Client: The target is YukD from Eubacteriales: MHNIMVTIENEQRTIQKDVEMPAHVRLALLRPELLGLMKVNVLNTNAKLYSVRLKRVLNDEETLGQAGIWNGDYLVLIEHG

The starting binder is this nanobody: QVQLQESGGGLVQPGGSLRLSCAASGLTTESYRMSWYRQAPGKERELVATTYRFLGSKQYADSVKGRFTISRDNAKNTVSLQMNSLKPEDTAVYYCNLKQYDDDTETAYWGQGTQVTVSS

Predicted starting complex, target first:
Amino acid sequence: MHNIMVTIENEQRTIQKDVEMPAHVRLALLRPELLGLMKVNVLNTNAKLYSVRLKRVLNDEETLGQAGIWNGDYLVLIEHG
Amino acid sequence: QVQLQESGGGLVQPGGSLRLSCAASGLTTESYRMSWYRQAPGKERELVATTYRFLGSKQYADSVKGRFTISRDNAKNTVSLQMNSLKPEDTAVYYCNLKQYDDDTETAYWGQGTQVTVSS
């Protein structure tokens, strides 16, 4: 199993966590765990991950590997709900 | 229909060790997390440790960091809590908790609890 170490921040930059994430699991399956980790309402289906390096929002149906995320990348949790 | 079966509680001396285990059955999704909580008499139930199915992160209450280790066996849908350097203050009923996520719904399940007693 290939894992990628990333840093996840909320939009307000009040929470920052280094997280080991599996590269081959769809983001939709990771969402509830990520929301819980970041102390966000786990029922917020509008929340998305934004890649700082790639300058784009990641699709829930892709994996980190498919998106091209690398170790050390920064992802921002965007709450649009 | 998720069911949780806890085991491993008991009576130990201060400084001793115990290992709790919790097996989950009846899961309907791959998206779930498991945690240990505890409740001492007259106190509110508190989170002790959380592990995730997919993320490599673990979370611990400050009072147990360095002494307790949560681990999981995804093939058996089992979570364990290794408790070392036990103190009288760790005396409580320990509960397994599972949160399952399905179609934007979070459902929480609780075990019946297992007593841990640390007596001097």

Consultant: Every structure and binding effect here is a computed prediction, not a measurement.

Client: Numbering each chain sequentially, what does Y52F in the binder's CDR2 do?

Consultant: Predicted binding is about the same, so the starting design remains our reference, the best so far. Either ring rests against target Glu33 and Leu37, suggesting that the hydroxyl adds little in this pose. Elsewhere, binder Gln59 gains a hydrogen bond to the target's Leu37 backbone, while binder Phe54 loses contact with target Pro22.

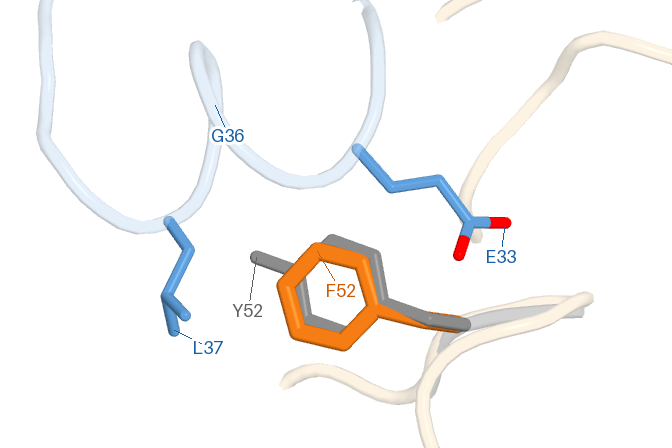
Y52F is shown with the old side chain in gray, the new one in orange, and target Glu33, Gly36 and Leu37 in blue. In every panel, a dashed line is a polar contact in that particular model; only those that persist from model to model count as bonds in the text.

Client: What about R33D in CDR1?

Consultant: Predicted binding is far weaker. Binder Arg33 only grazes target Pro32, Gly36 and Val42, yet the aspartate candidate cannot be placed reliably. One possible reason is repulsion between the new negative charge and the target's nearby Glu33.

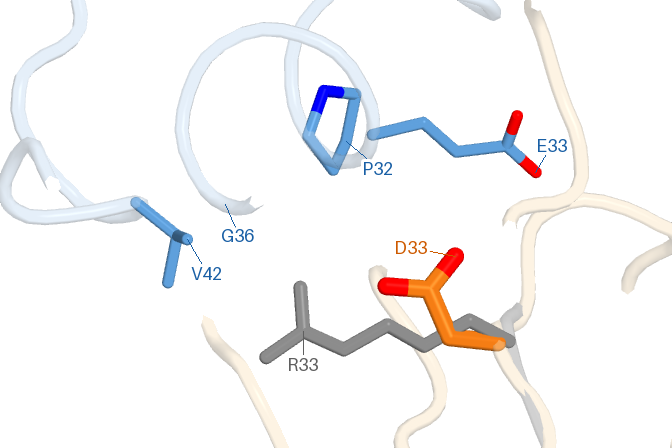
R33D is overlaid on the reference pose near target Pro32, Glu33, Gly36 and Val42.

Client: How does S57M in CDR2 fare?

Consultant: Predicted affinity hardly changes. Binder Ser57 lies against target Leu37, and the longer methionine also reaches target Val19. That extra nonpolar contact brings no evident benefit, so serine stays.

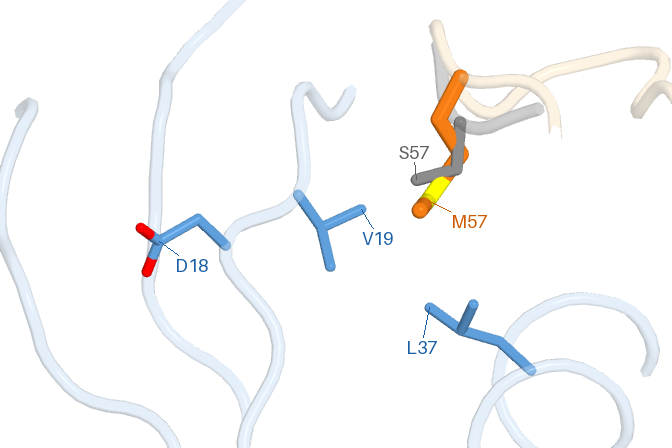
S57M appears with target Asp18, Val19 and Leu37.

Client: And L55F, in the same loop?

Consultant: This candidate is predicted to bind worse. Binder Leu55 nestles among target Val19, Met21, Glu33 and Leu34, where strand meets helix, and its backbone hydrogen-bonds to that glutamate. With phenylalanine, no dependable pose emerges. The ring is hydrophobic too, but may be too bulky or rigid for the space.

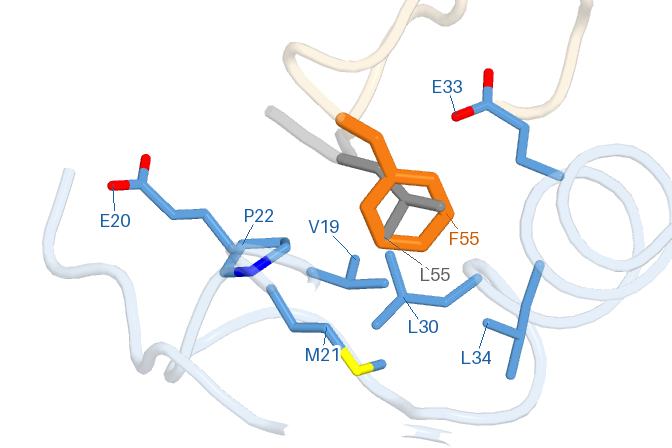
L55F is shown among target residues including Val19, Met21, Glu33 and Leu34.

Client: What does L55V do there?

Consultant: It leaves predicted binding essentially unchanged, and the reference keeps leucine. Valine has the same target neighbors and preserves the backbone hydrogen bond, so the site appears to accept a somewhat smaller aliphatic side chain.

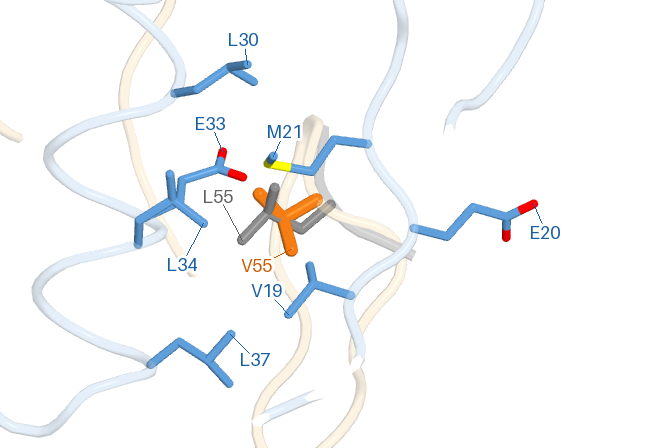
L55V is drawn with target residues including Val19, Met21, Leu34 and Leu37.

Client: Back in CDR1, what happens with R33H?

Consultant: The candidate is predicted to bind about as well as the reference, which stands. Histidine trades arginine's glancing contacts for a faint one with target Glu33. Arginine itself thus seems dispensable, which fits the idea that aspartate's negative charge is the difficulty.

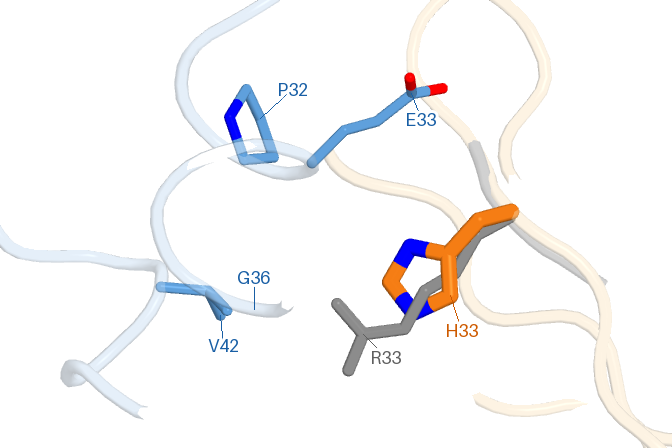
R33H appears beside target Pro32, Glu33, Gly36 and Val42.

Client: How about G56S in CDR2?

Consultant: Predicted affinity increases, and this candidate becomes the reference. Binder Gly56 forms a backbone-to-backbone hydrogen bond with target Glu20, whereas serine only brushes that residue, so the contacts don't explain the gain. Serine allows fewer backbone conformations than glycine and might steady the loop.

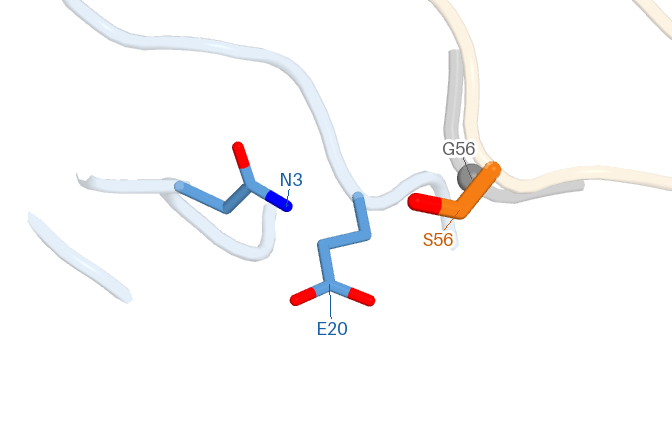
G56S is shown near target Asn3 and Glu20.

Client: What follows from S56K?

Consultant: There is no appreciable change in predicted binding, so Ser56 carries forward. Lysine lies against target Glu20 and restores the backbone hydrogen bond, while binder Leu55 picks up target Leu37. A positive charge beside glutamate looks attractive, but shows no advantage over serine here.

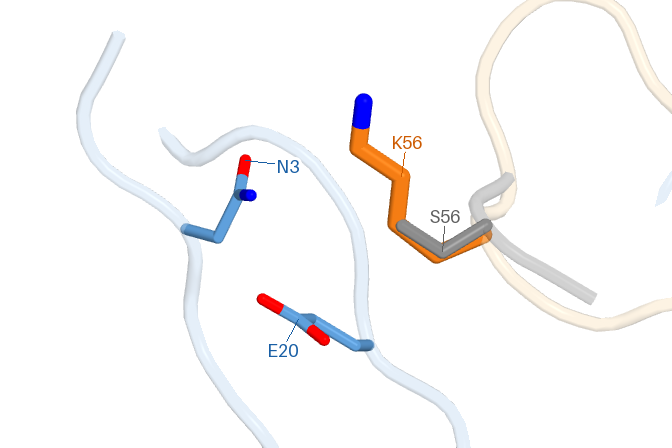
S56K is drawn alongside target Asn3 and Glu20.

Client: Turning to CDR3, what does E106Y do?

Consultant: It is predicted to weaken binding. In the current reference, binder Glu106 contacts target Leu43, and tyrosine covers both that residue and target Val42. An aromatic ring would seem to suit these nonpolar neighbors, so the contacts leave the loss unexplained. Glutamate stays.

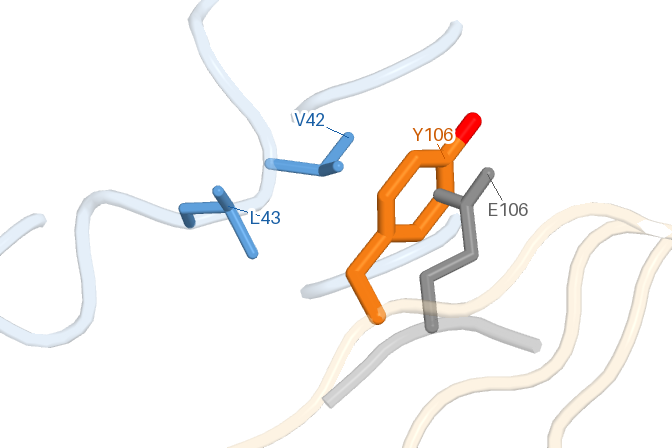
E106Y appears with target Val42 and Leu43.

Client: What about L55G+D104G, spanning CDR2 and CDR3?

Consultant: Predicted affinity decreases sharply, and the candidate has no reliable pose. Glycine removes the side chain with which binder Leu55 fills the target's hydrophobic patch, whereas binder Asp104 only skims target Leu43 and Thr45. The missing leucine is the likelier cause, though this pair alone cannot establish that.

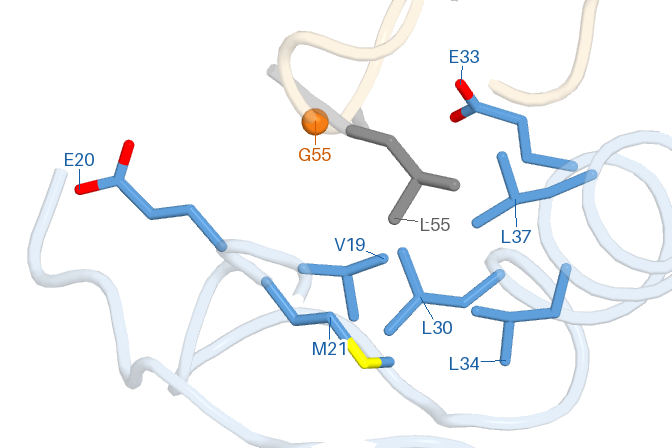
The L55G substitution is shown with target residues including Val19, Met21, Glu33 and Leu34.

Client: And D103L in CDR3?

Consultant: Predicted binding stays level, and the reference is unchanged. Binder Asp103 has only a marginal contact with target Thr45, and leucine finds no lasting partner, although binder Leu55 gains contact with target Leu37. A hydrophobic side chain presumably offers little without a surface to cover.

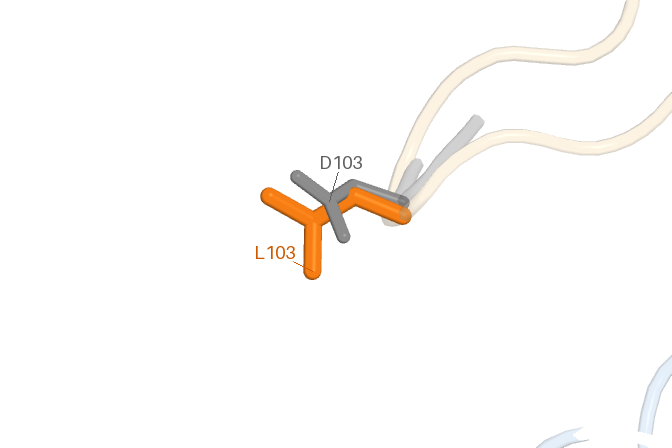
D103L is shown with no target residue close enough to draw.

Client: How does F54L+L55I in CDR2 compare?

Consultant: Predicted binding is stronger, and both substitutions join Ser56 in the reference. Binder Leu54 keeps phenylalanine's contacts with target Leu29, Leu30 and Glu33 but gives up Pro22 and Val25. Binder Ile55 retains leucine's neighbors and adds target Leu37. Both positions keep their backbone hydrogen bonds to target Glu33.

Elsewhere, binder Ser31 now hydrogen-bonds to the target's Leu29 backbone, the backbone of binder Tyr32 bonds to target Glu33, and binder Ser56 settles against target Glu20. The reshaped aliphatic pair may seat the loops better along the helix, but neither substitution can take the credit alone.

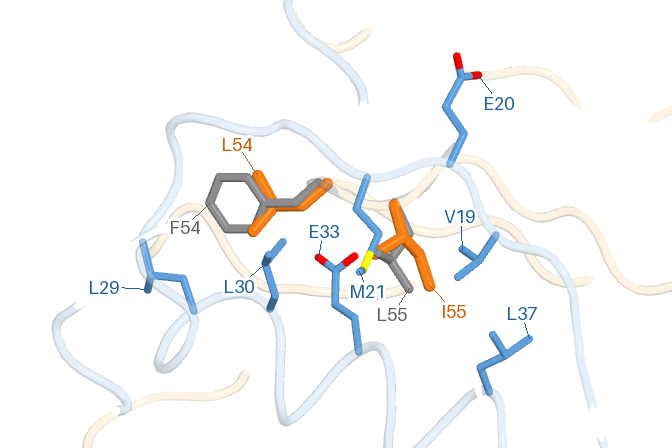
F54L+L55I is drawn with target residues including Val19, Met21, Leu29, Leu30, Glu33 and Leu37.

Client: What is the effect of S31A in CDR1?

Consultant: It is predicted to strengthen binding and is carried into the reference. Alanine loses serine's hydrogen bond to the target's Leu29 backbone and makes no persistent contact itself. However, binder Tyr32 now rests on target Pro32 and Glu33, and binder Tyr52 gains a hydrogen bond to the target's Gly36 backbone.

In exchange, binder Tyr32 loses its backbone bond to target Glu33, binder Tyr101 loses contact with that glutamate, and binder Ser56 no longer presses against target Glu20. Releasing the serine's bond may let the binder shift into a better overall fit.

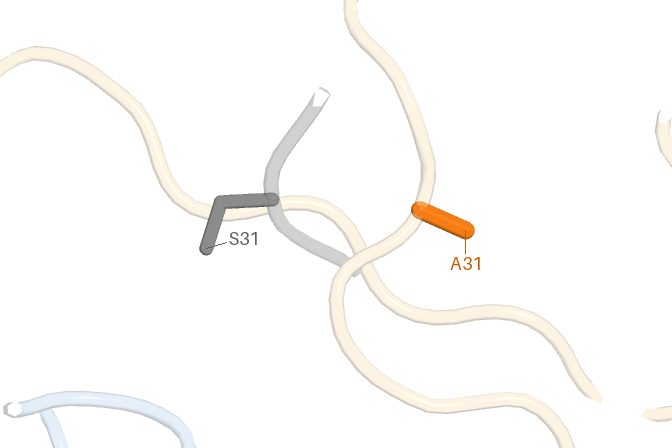
S31A is shown with the earlier binder overlaid on the new pose and no target residue close enough to draw.

Client: What does Y52F do in this reference?

Consultant: Here predicted binding is far weaker. Phenylalanine lies against target Glu33, Gly36 and Leu37, but lacks tyrosine's hydrogen bonds to the Gly36 and Leu37 backbone. Binder Tyr32 also loses its contacts with target Pro32 and Glu33. The same substitution is neutral in the starting design, so the hydroxyl seems to matter once the pose gives it partners.

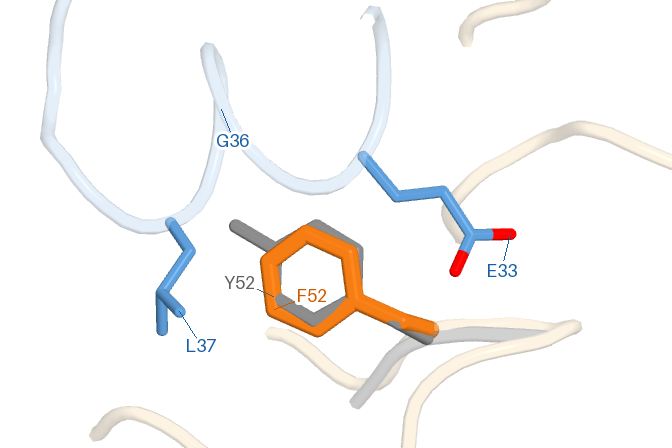
Y52F appears beside target Glu33, Gly36 and Leu37.

Client: And the combination Y52F+D103G?

Consultant: This candidate is also predicted to bind much worse than the reference. Binder Phe52 again keeps the ring contacts without the hydrogen bonds, while position 103 has no stable target contact as either aspartate or glycine. Given the result for Y52F alone, the missing hydroxyl is probably enough to account for the loss.

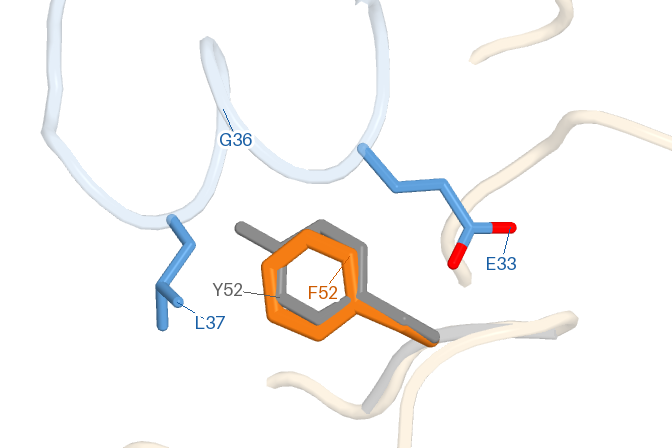
The Y52F substitution of this pair is drawn with target Glu33, Gly36 and Leu37.

Client: How about Y52Q?

Consultant: Predicted affinity decreases steeply, so Tyr52 stays. No trustworthy pose is found with glutamine. It can form hydrogen bonds, but probably cannot replace a ring that lies on target Glu33 and Leu37 while holding a hydroxyl against the target's backbone.

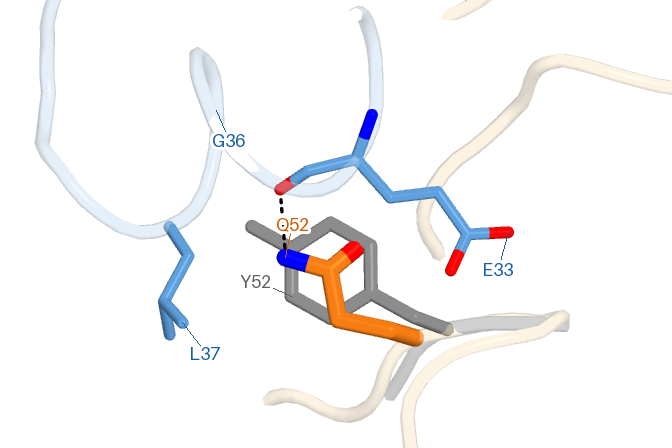
Y52Q is shown near target Glu33, Gly36 and Leu37.

Client: What does D104G do by itself?

Consultant: It makes little difference to predicted binding and is not adopted. Aspartate and glycine both just graze target Leu43. Although the reference has changed since L55G+D104G, this supports the loss of leucine as the main problem in that pair.

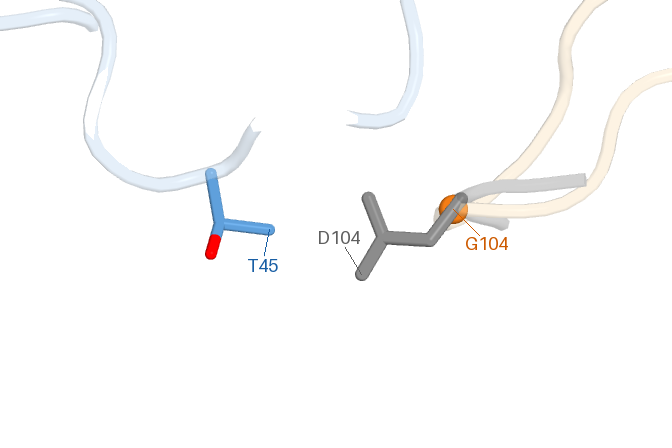
D104G appears with target Thr45.

Client: What about A31S+K58P, in CDR1 and CDR2?

Consultant: The pair is predicted to weaken binding greatly. Binder Ser31 regains its bond to the target's Leu29 backbone, while binder Tyr32 comes off target Pro32 and Glu33, and binder Tyr52 loses its bond to target Gly36. This reverses the gains seen with S31A, so serine probably contributes. Neither lysine nor proline at binder position 58 holds a target contact, but proline could add a cost by constraining the backbone.

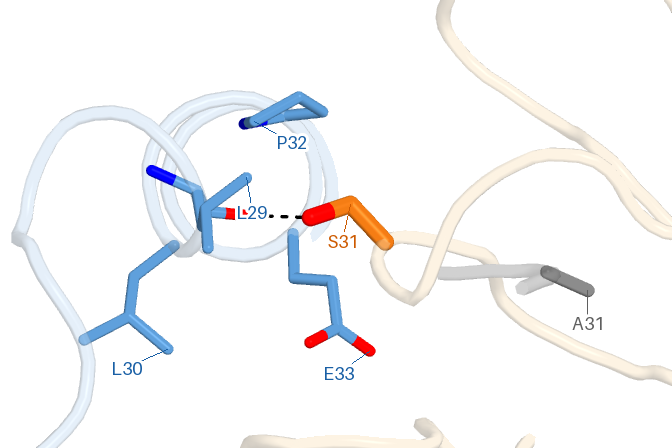
A31S is shown with the earlier binder overlaid on the new pose, near target Leu29, Leu30, Pro32 and Glu33.

Client: Which design is best overall?

Consultant: The one carrying S31A+F54L+L55I+G56S. Its predicted binding is far stronger than the starting design's, with moderate confidence in the modeled interface. Its sequence is: QVQLQESGGGLVQPGGSLRLSCAASGLTTEAYRMSWYRQAPGKERELVATTYRLISSKQYADSVKGRFTISRDNAKNTVSLQMNSLKPEDTAVYYCNLKQYDDDTETAYWGQGTQVTVSS

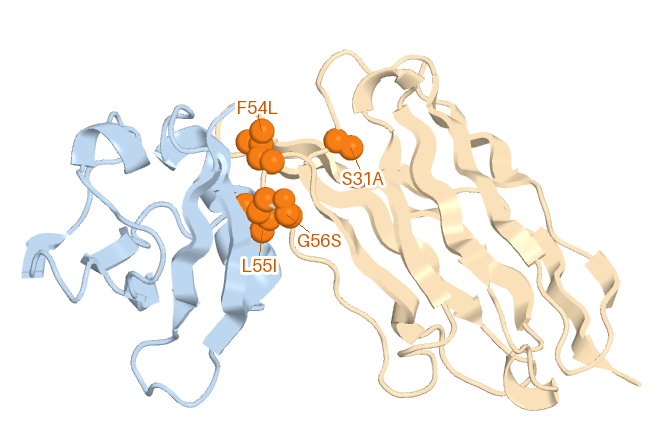
The whole final complex shows the target in pale blue, the binder in pale orange, and the side chains of S31A+F54L+L55I+G56S as orange spheres.

Client: So what does this target want from a binder?

Consultant: The predictions favor an interface carried by CDR2, with the backbone of binder Arg53, Leu54 and Ile55 hydrogen-bonded to target Glu33. The aliphatic pair at 54 and 55 covers the target's hydrophobic surface, including Val19, Met21, Leu29, Leu30, Leu34 and Leu37. Binder position 52 favors tyrosine, whose hydroxyl can reach the target's Gly36 and Leu37 backbone. Serine is preferred to glycine at binder position 56, whose backbone bonds to target Glu20 in the final design.

Around that core, the predictions favor alanine over serine at binder position 31, with binder Tyr32 resting on target Pro32 and Glu33. Binder Ser57 and Gln59 meet target Leu37, and binder Tyr101 and Glu106 meet target Val42.

They argue against phenylalanine and probably glycine at binder position 55, aspartate at 33, tyrosine at 106, and phenylalanine or glutamine at 52 once the tyrosine's hydrogen bonds are in place. Overall, they favor a close aliphatic fit and well-placed hydrogen bonds at the center over added hydrophobic bulk at the edges.